A nanobody against a MarR family regulator from Negativicutes

A tyrosine in a loop of the target is the landmark of this site, sitting beside a helical surface that carries both hydrophobic and charged side chains. The target is a DNA-binding transcriptional regulator of the MarR family from Negativicutes, possibly a single domain of it, and the binder is a nanobody. All structures and outcomes here are computed predictions, with no experiment behind them.

Target sequence: MEKTDTVVHQLYQTTRIITKEINRLLEQYELHSSEWTVIASIKEKGVVSQIVLAEHLNIEPSAISKSLISLEKKGLIQREEGLDKREKRVSLTEKAMGLYPTWEHIVKQHRNQLLQGVSAEKLDDLFLTLKTIFFNAQNITKS

Starting nanobody: EVQLVESGGGVVQPGGSLRLSCVASRISSSSKVMAWYRQTPGNQRDWLATIAKRGPTYYADSVKGRFTVSRDNAKNTVYLQMNSLRPEDTALYYCRDLLDLYWGQGTLVTVSS

Predicted starting complex, target first:
Amino acid sequence: MEKTDTVVHQLYQTTRIITKEINRLLEQYELHSSEWTVIASIKEKGVVSQIVLAEHLNIEPSAISKSLISLEKKGLIQREEGLDKREKRVSLTEKAMGLYPTWEHIVKQHRNQLLQGVSAEKLDDLFLTLKTIFFNAQNITKS
Amino acid sequence: EVQLVESGGGVVQPGGSLRLSCVASRISSSSKVMAWYRQTPGNQRDWLATIAKRGPTYYADSVKGRFTVSRDNAKNTVYLQMNSLRPEDTALYYCRDLLDLYWGQGTLVTVSS
Repeated sequence: MEKTDTVVHQLYQTTRIITKEINRLLEQYELHSSEWTVIASIKEKGVVSQIVLAEHLNIEPSAISKSLISLEKKGLIQREEGLDKREKRVSLTEKAMGLYPTWEHIVKQHRNQLLQGVSAEKLDDLFLTLKTIFFNAQNITKS
Repeated sequence: EVQLVESGGGVVQPGGSLRLSCVASRISSSSKVMAWYRQTPGNQRDWLATIAKRGPTYYADSVKGRFTVSRDNAKNTVYLQMNSLRPEDTALYYCRDLLDLYWGQGTLVTVSS
């Protein structure tokens, strides 16, 4: 098996296991891992549109819409009133803000465990390599 | 209406221990996610620890290793065991139902010699 095939396979396998575990950890605190990235983006940006979220997270518009519907049903996001009702803008509710420190700690603790034994130099190299793969993948999609 | 009642606060010397309790006085027995906070005068309430009905507990870095949160679901009670107390732990301690957004009244902990 060629090294390039092994690396790509390993990337998919690693992502799958990470997602499975973080979902198990977050679900007792009313959140799924896909919803965490949305929540974290809203927390960072404040009031934000669905379009901006989809672009920032590189996620299909339908997947963002599904996440926002789920989060709204849970009382974790609220629709912001404004002049432009054609664009759905959202913010975190008091409930989400109260849960946020717990979600953030779960995610940080999990990340620290995942990266145990990985040097700062190796993390820098990995990040640059993943960014290169990401940009190559975007260029294929555009073509 | 749901009332959360904290108790167990008091005066303790540095290095001492206290156990706080939070009892739901009404129908809050369905509280899935409970948390402890503390507040010093003029500051926001700081998150300390969170516990669900089942599963792991989570702690702020400032108290990890010294404080332990636990619960007795049959008694609708959440506990905060505070060990190795320091003067900076002096605060009003609150419990909170994070899903229904109820606060308790607070119980005062004073750590001084």

Numbering runs sequentially along each chain and follows no antibody scheme. At the start, CDR2 gathers around that tyrosine, target Y29, while CDR3 lies against target E94, K95, G98 and L99. Between them, framework W47 rests on target P101 and H105. Every change is to the binder, and each design is made from and compared with the reference, the best design up to that point.

The first design makes Y58→L in CDR2, where the tyrosine lies against target Y29 and I106. Predicted affinity is much lower. No reliable complex emerges, so there are no new contacts to read. Leucine keeps the hydrophobic character but gives up the ring and hydroxyl, and its shape may fit poorly here.

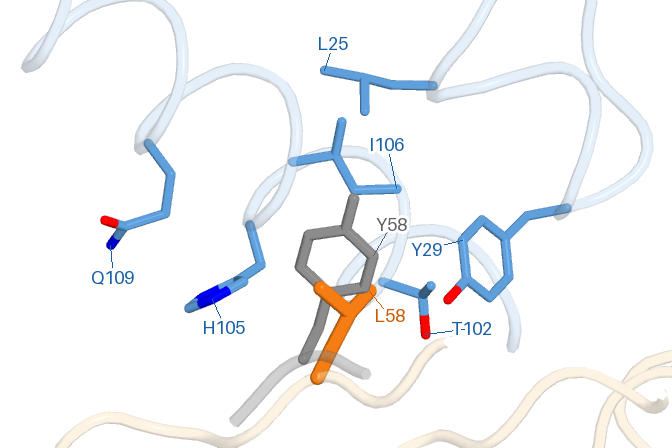
Y58→L beside target Y29, T102, H105 and I106, with the old side chain in gray, the new one in orange and target residues in blue. Only one of the repeated predictions is pictured each time, with dashes for its possible hydrogen bonds; the description keeps to bonds found in a majority of the models.

V33→I in CDR1 and A52→L in CDR2 together enlarge two side chains that both touch target Y29. The pair is expected to reduce affinity sharply. The model cannot place this binder with confidence. Crowding around the tyrosine is possible, but neither change is tested alone.

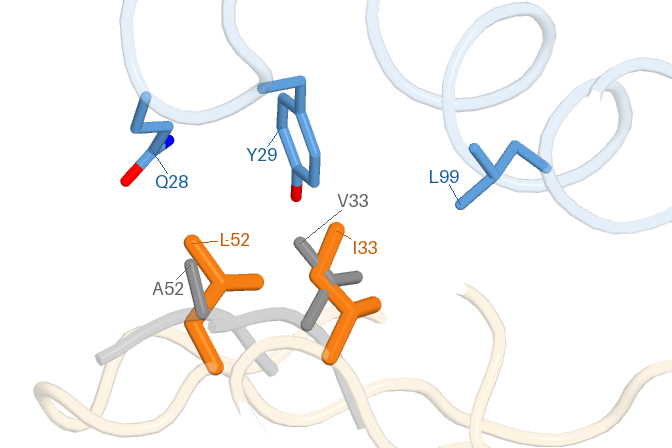
V33→I and A52→L near target Q28, Y29 and L99.

In CDR3, L99→E puts an acid in place of a leucine that contacts target E30, K95 and L99. This design ranks worse, and its binding mode is uncertain. The glutamate could in principle pair with target K95, but its long side chain may also bring negative charge close to target E30.

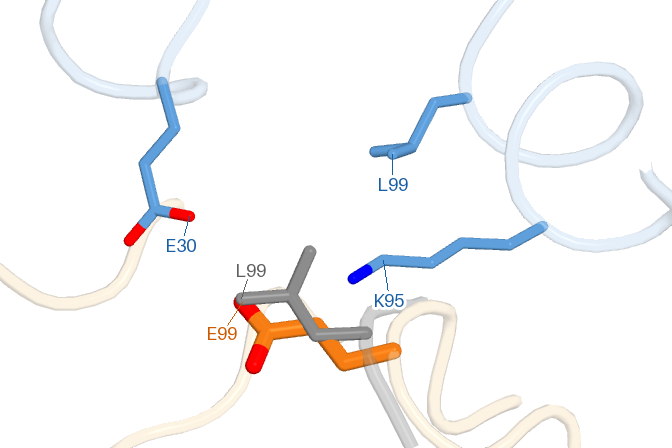
L99→E with target E30, K95 and L99.

P56→N replaces a CDR2 proline whose backbone forms a hydrogen bond with target Y29. The change is predicted to be strongly deleterious, and it leaves no dependable pose. Asparagine has the same backbone carbonyl to offer, so the cause may be the loss of proline's ring, which restricts the loop's shape.

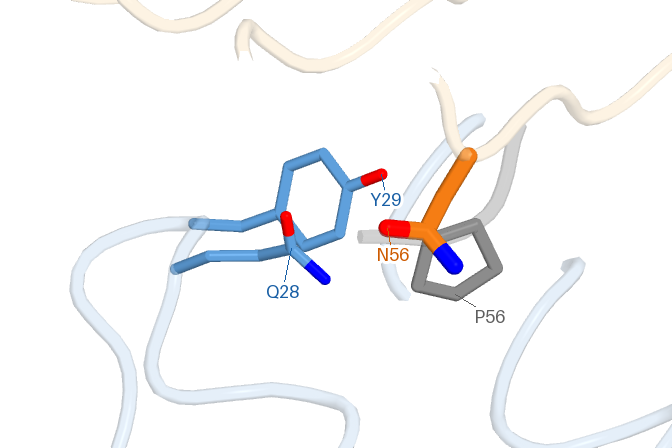
P56→N next to target Q28 and Y29.

Y58→F removes only the hydroxyl from the tyrosine lying on target Y29 and I106. The design ranks far worse, again without a trustworthy complex. The ring alone evidently does not stand in for tyrosine in this setting. The starting contacts show no hydrogen bond from the hydroxyl, so they do not explain the loss.

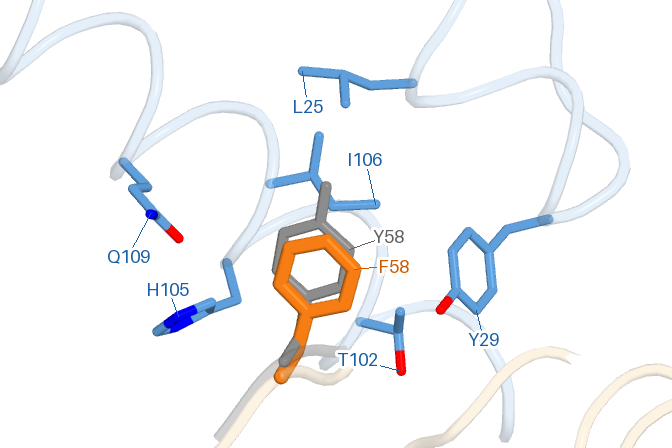
Y58→F among target Y29, T102, H105 and I106.

The next design combines V33→N, at the valine touching target Y29, with Y59→H, at a CDR2 residue whose backbone hydrogen-bonds to target H105. Together they are expected to hurt badly. The docking is unresolved. A polar amide may be a poor substitute for valine against an aromatic ring, though the histidine could equally be responsible.

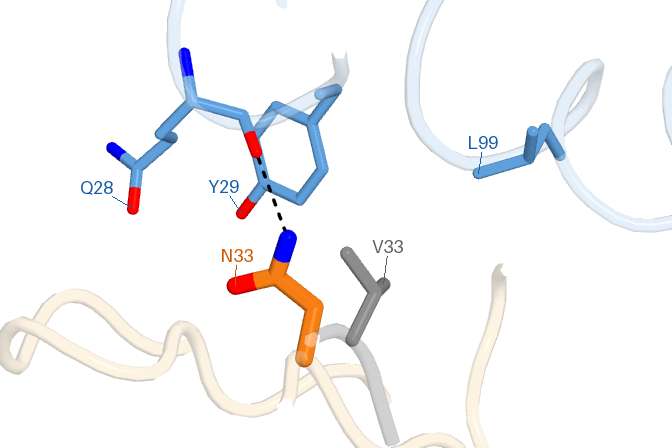
V33→N near target Q28, Y29 and L99.

T50→L alters a CDR2 threonine that touches target Y29 and T102 and also hydrogen-bonds to the latter. Predicted affinity falls steeply, and no convincing pose is found. Leucine is larger and has no hydroxyl, so it probably forfeits the bond and may crowd the middle of the interface.

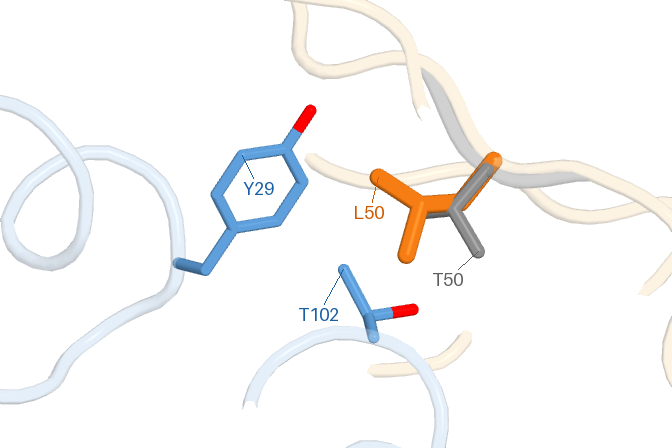
T50→L, laid onto the earlier design's pose, with target Y29 and T102.

G55→S and Y59→F come together in CDR2, where the glycine only grazes target Q28 and the tyrosine's backbone bonds to target H105. The pair is predicted to be neutral, and the reference stays. S55 now lies against target Q28 and Y29, with a backbone hydrogen bond to the first and another hydrogen bond to the second. F59 keeps the bond to target H105, as suits a contact made through the main chain. The added bonds may only repay the cost of removing water from polar groups, or the two changes may offset each other.

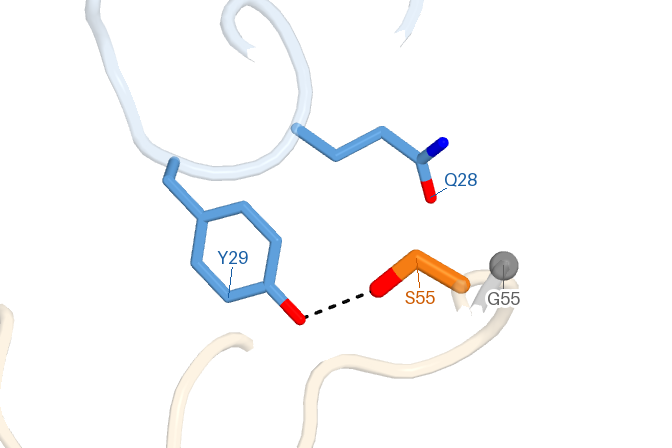
G55→S beside target Q28 and Y29.

L98→T shortens the CDR3 leucine that covers target G98 and L99. This is expected to reduce affinity greatly, and the complex cannot be modelled with confidence. A glycine leaves an open patch on a helix, and a smaller, more polar threonine probably covers it less well than leucine.

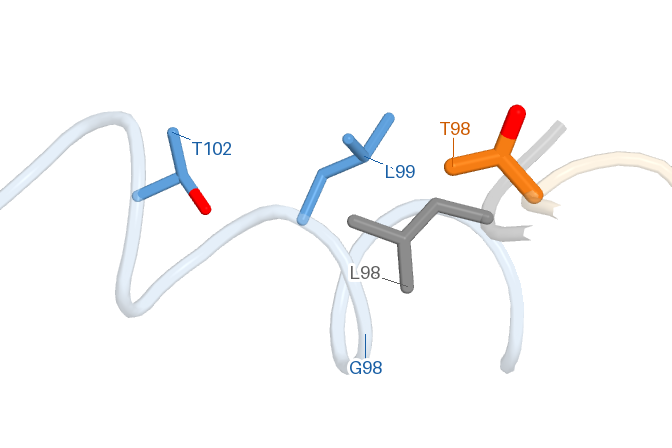
L98→T facing target G98, L99 and T102.

G55→A is then paired with Y58→V, changing the glycine at the edge of target Q28 and the tyrosine on target Y29 and I106. Predicted affinity is higher, and this design becomes the reference. A55 settles against target Q28 and Y29. V58 keeps the tyrosine's partners and adds target T102 and H105, while binder L99 loosens from target K95 and L99. A compact, β-branched valine may let CDR2 sit closer to the helix than leucine or phenylalanine would. Those were tested without A55, however, and the gain cannot be assigned to either change alone.

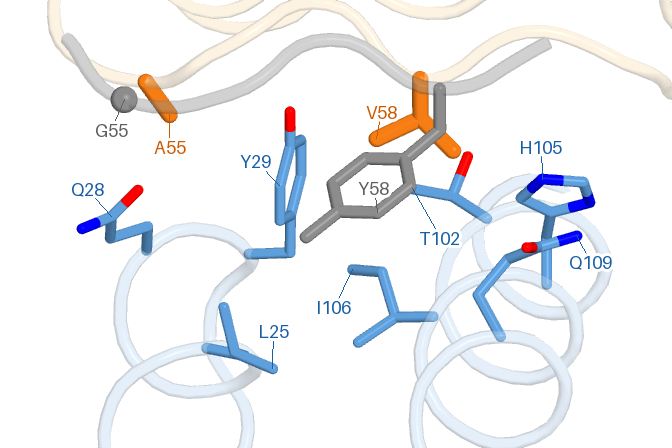
Y58→V and G55→A with target Q28, Y29, T102, H105 and I106.

On this new reference, R96→N replaces the CDR3 arginine that forms a salt bridge with target E94. The change is expected to hurt. N96, shorter and uncharged, holds no lasting contact with the target, although binder W103 picks up a hydrogen bond to target E94. Across the interface, binder A55, P56 and V58 all lose contact with target Y29, which suggests that the salt bridge helps set the angle of the whole nanobody.

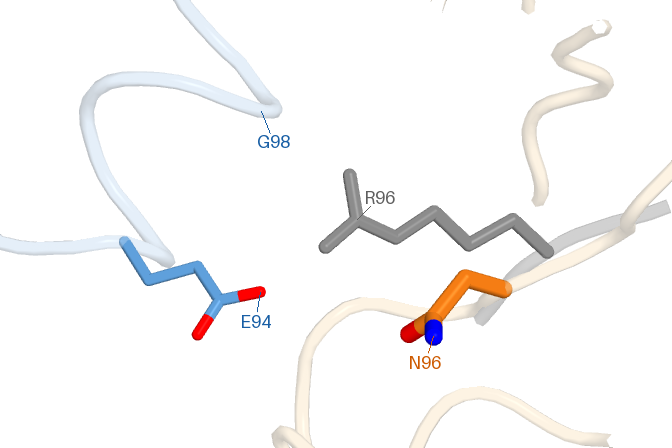
R96→N opposite target E94 and G98.

Two CDR3 leucines change next: L99→I, at a residue now resting on target E30, and L101→Y, at one lying along target E94 and K95. The design ranks much worse. I99 only brushes target E30 and K95, while Y101 keeps the leucine's partners. Binder T50 and V58 come away from target Y29, so one or both of the new shapes may shift the binder at the expense of CDR2.

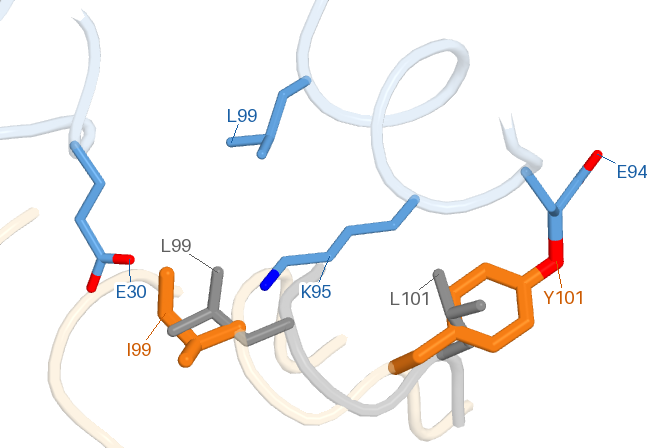
L99→I and L101→Y with target E30, E94, K95 and L99.

A52→Y places a large aromatic side chain where alanine touches target Y29. It is expected to enhance affinity and is carried forward. Y52 contacts both target Y29 and T102, and binder W47 also gains target T102, while binder V33 and T50 give up their contact with target Y29. The new ring seems to take over the job of covering the target's tyrosine. Bulk is therefore acceptable here, and the earlier result with leucine may reflect its shape, the accompanying V33→I or the different reference.

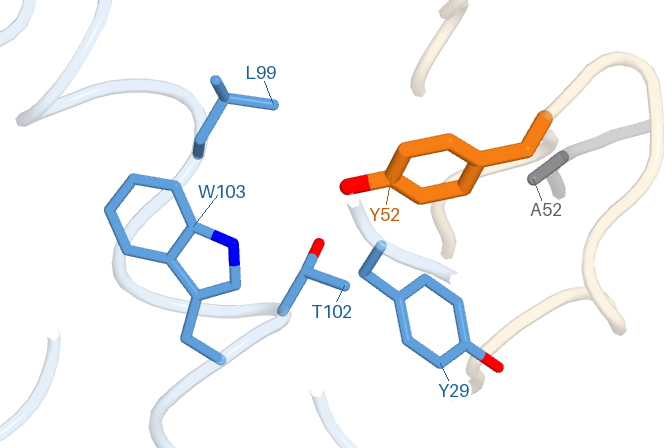
A52→Y among target Y29, L99, T102 and W103.

L99→D changes a CDR3 leucine that by now makes only a glancing contact with target K95. The change is predicted to be beneficial and joins the reference. D99 forms a salt bridge with target K95, and framework Y37 recovers the hydrogen bond to the backbone of target G98 that it had at the start. Trading a little-used leucine for a charge pair plausibly explains the gain. Glutamate ranked worse here, but it is longer and replaced a leucine that was still well packed, so either length or context could account for the difference.

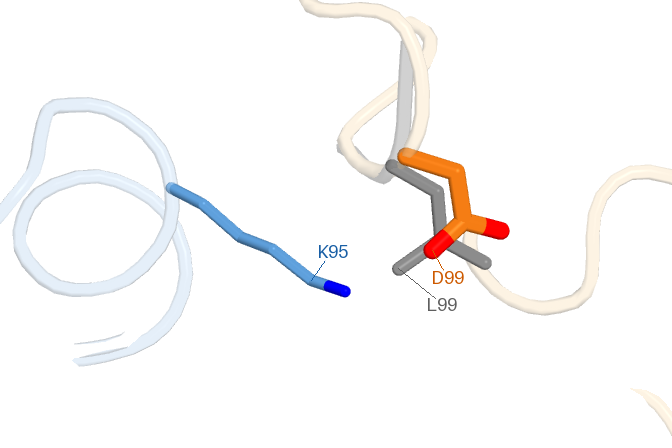
L99→D beside target K95.

P56→V and L101→I replace the proline whose backbone bonds to target Y29 and the leucine along target E94 and K95. Predicted affinity is far lower. I101 keeps the same partners, and V56 touches target Y29 but without the backbone hydrogen bond. Binder A55 leaves target Q28 and Y29, and binder T50 no longer packs against target T102. The disturbance around CDR2 fits a structural role for proline, as P56→N suggested, although the isoleucine may contribute.

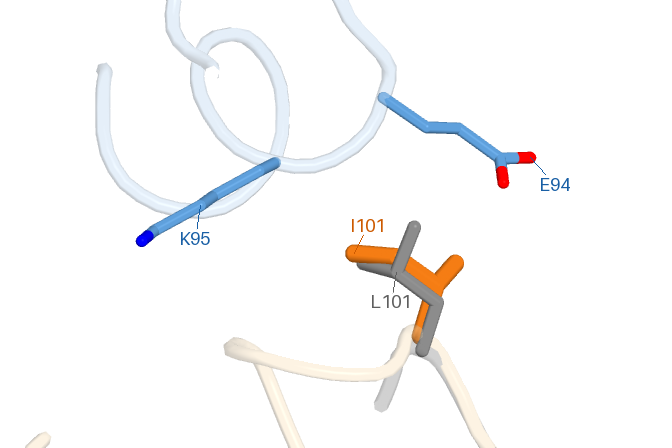
L101→I along target E94 and K95.

The best design overall carries A52→Y, G55→A, Y58→V and L99→D. It ranks far better than the starting nanobody, and its interface is predicted with confidence. In this model, framework D61 also hydrogen-bonds to target Q109, and Y52 retains target Y29 as its partner.

Final nanobody: EVQLVESGGGVVQPGGSLRLSCVASRISSSSKVMAWYRQTPGNQRDWLATIYKRAPTVYADSVKGRFTVSRDNAKNTVYLQMNSLRPEDTALYYCRDLDDLYWGQGTLVTVSS

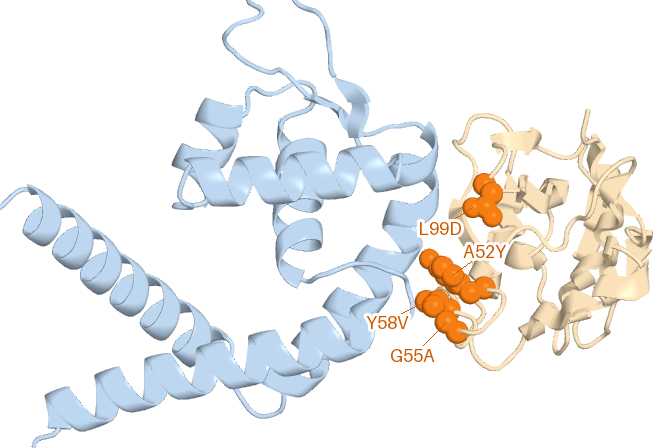
The whole final complex, with the target in pale blue, the binder in pale orange and the side chains that differ from the start as orange spheres.

Against this target, the predictions favor a binder that encloses target Y29 with CDR2: a tyrosine at binder position 52, a proline at 56 presenting its backbone, and small alanine and valine side chains at 55 and 58, which are supported only as a pair. Along the helix, they favor keeping binder T50 for its hydrogen bond to target T102, and binder L98 as hydrophobic cover for target G98 and L99. Binder W47, Y37 and the backbone at 59 also contact this helix, though W47 and Y37 are never varied. At the charged end, they favor complementary partners, with binder R96 facing target E94 and, once CDR2 is remodelled, a short acid at binder 99 facing target K95.

The predictions argue against replacing binder P56, removing the charge at 96, or putting leucine at 50 or threonine at 98. In the starting background, they also disfavor leucine or phenylalanine at 58 and glutamate at 99. Binder L101 is safest left alone, although its replacements come only in pairs. Extra hydrogen bonds do not guarantee higher predicted affinity, and a change in CDR3 deserves a check of whether CDR2 still holds target Y29.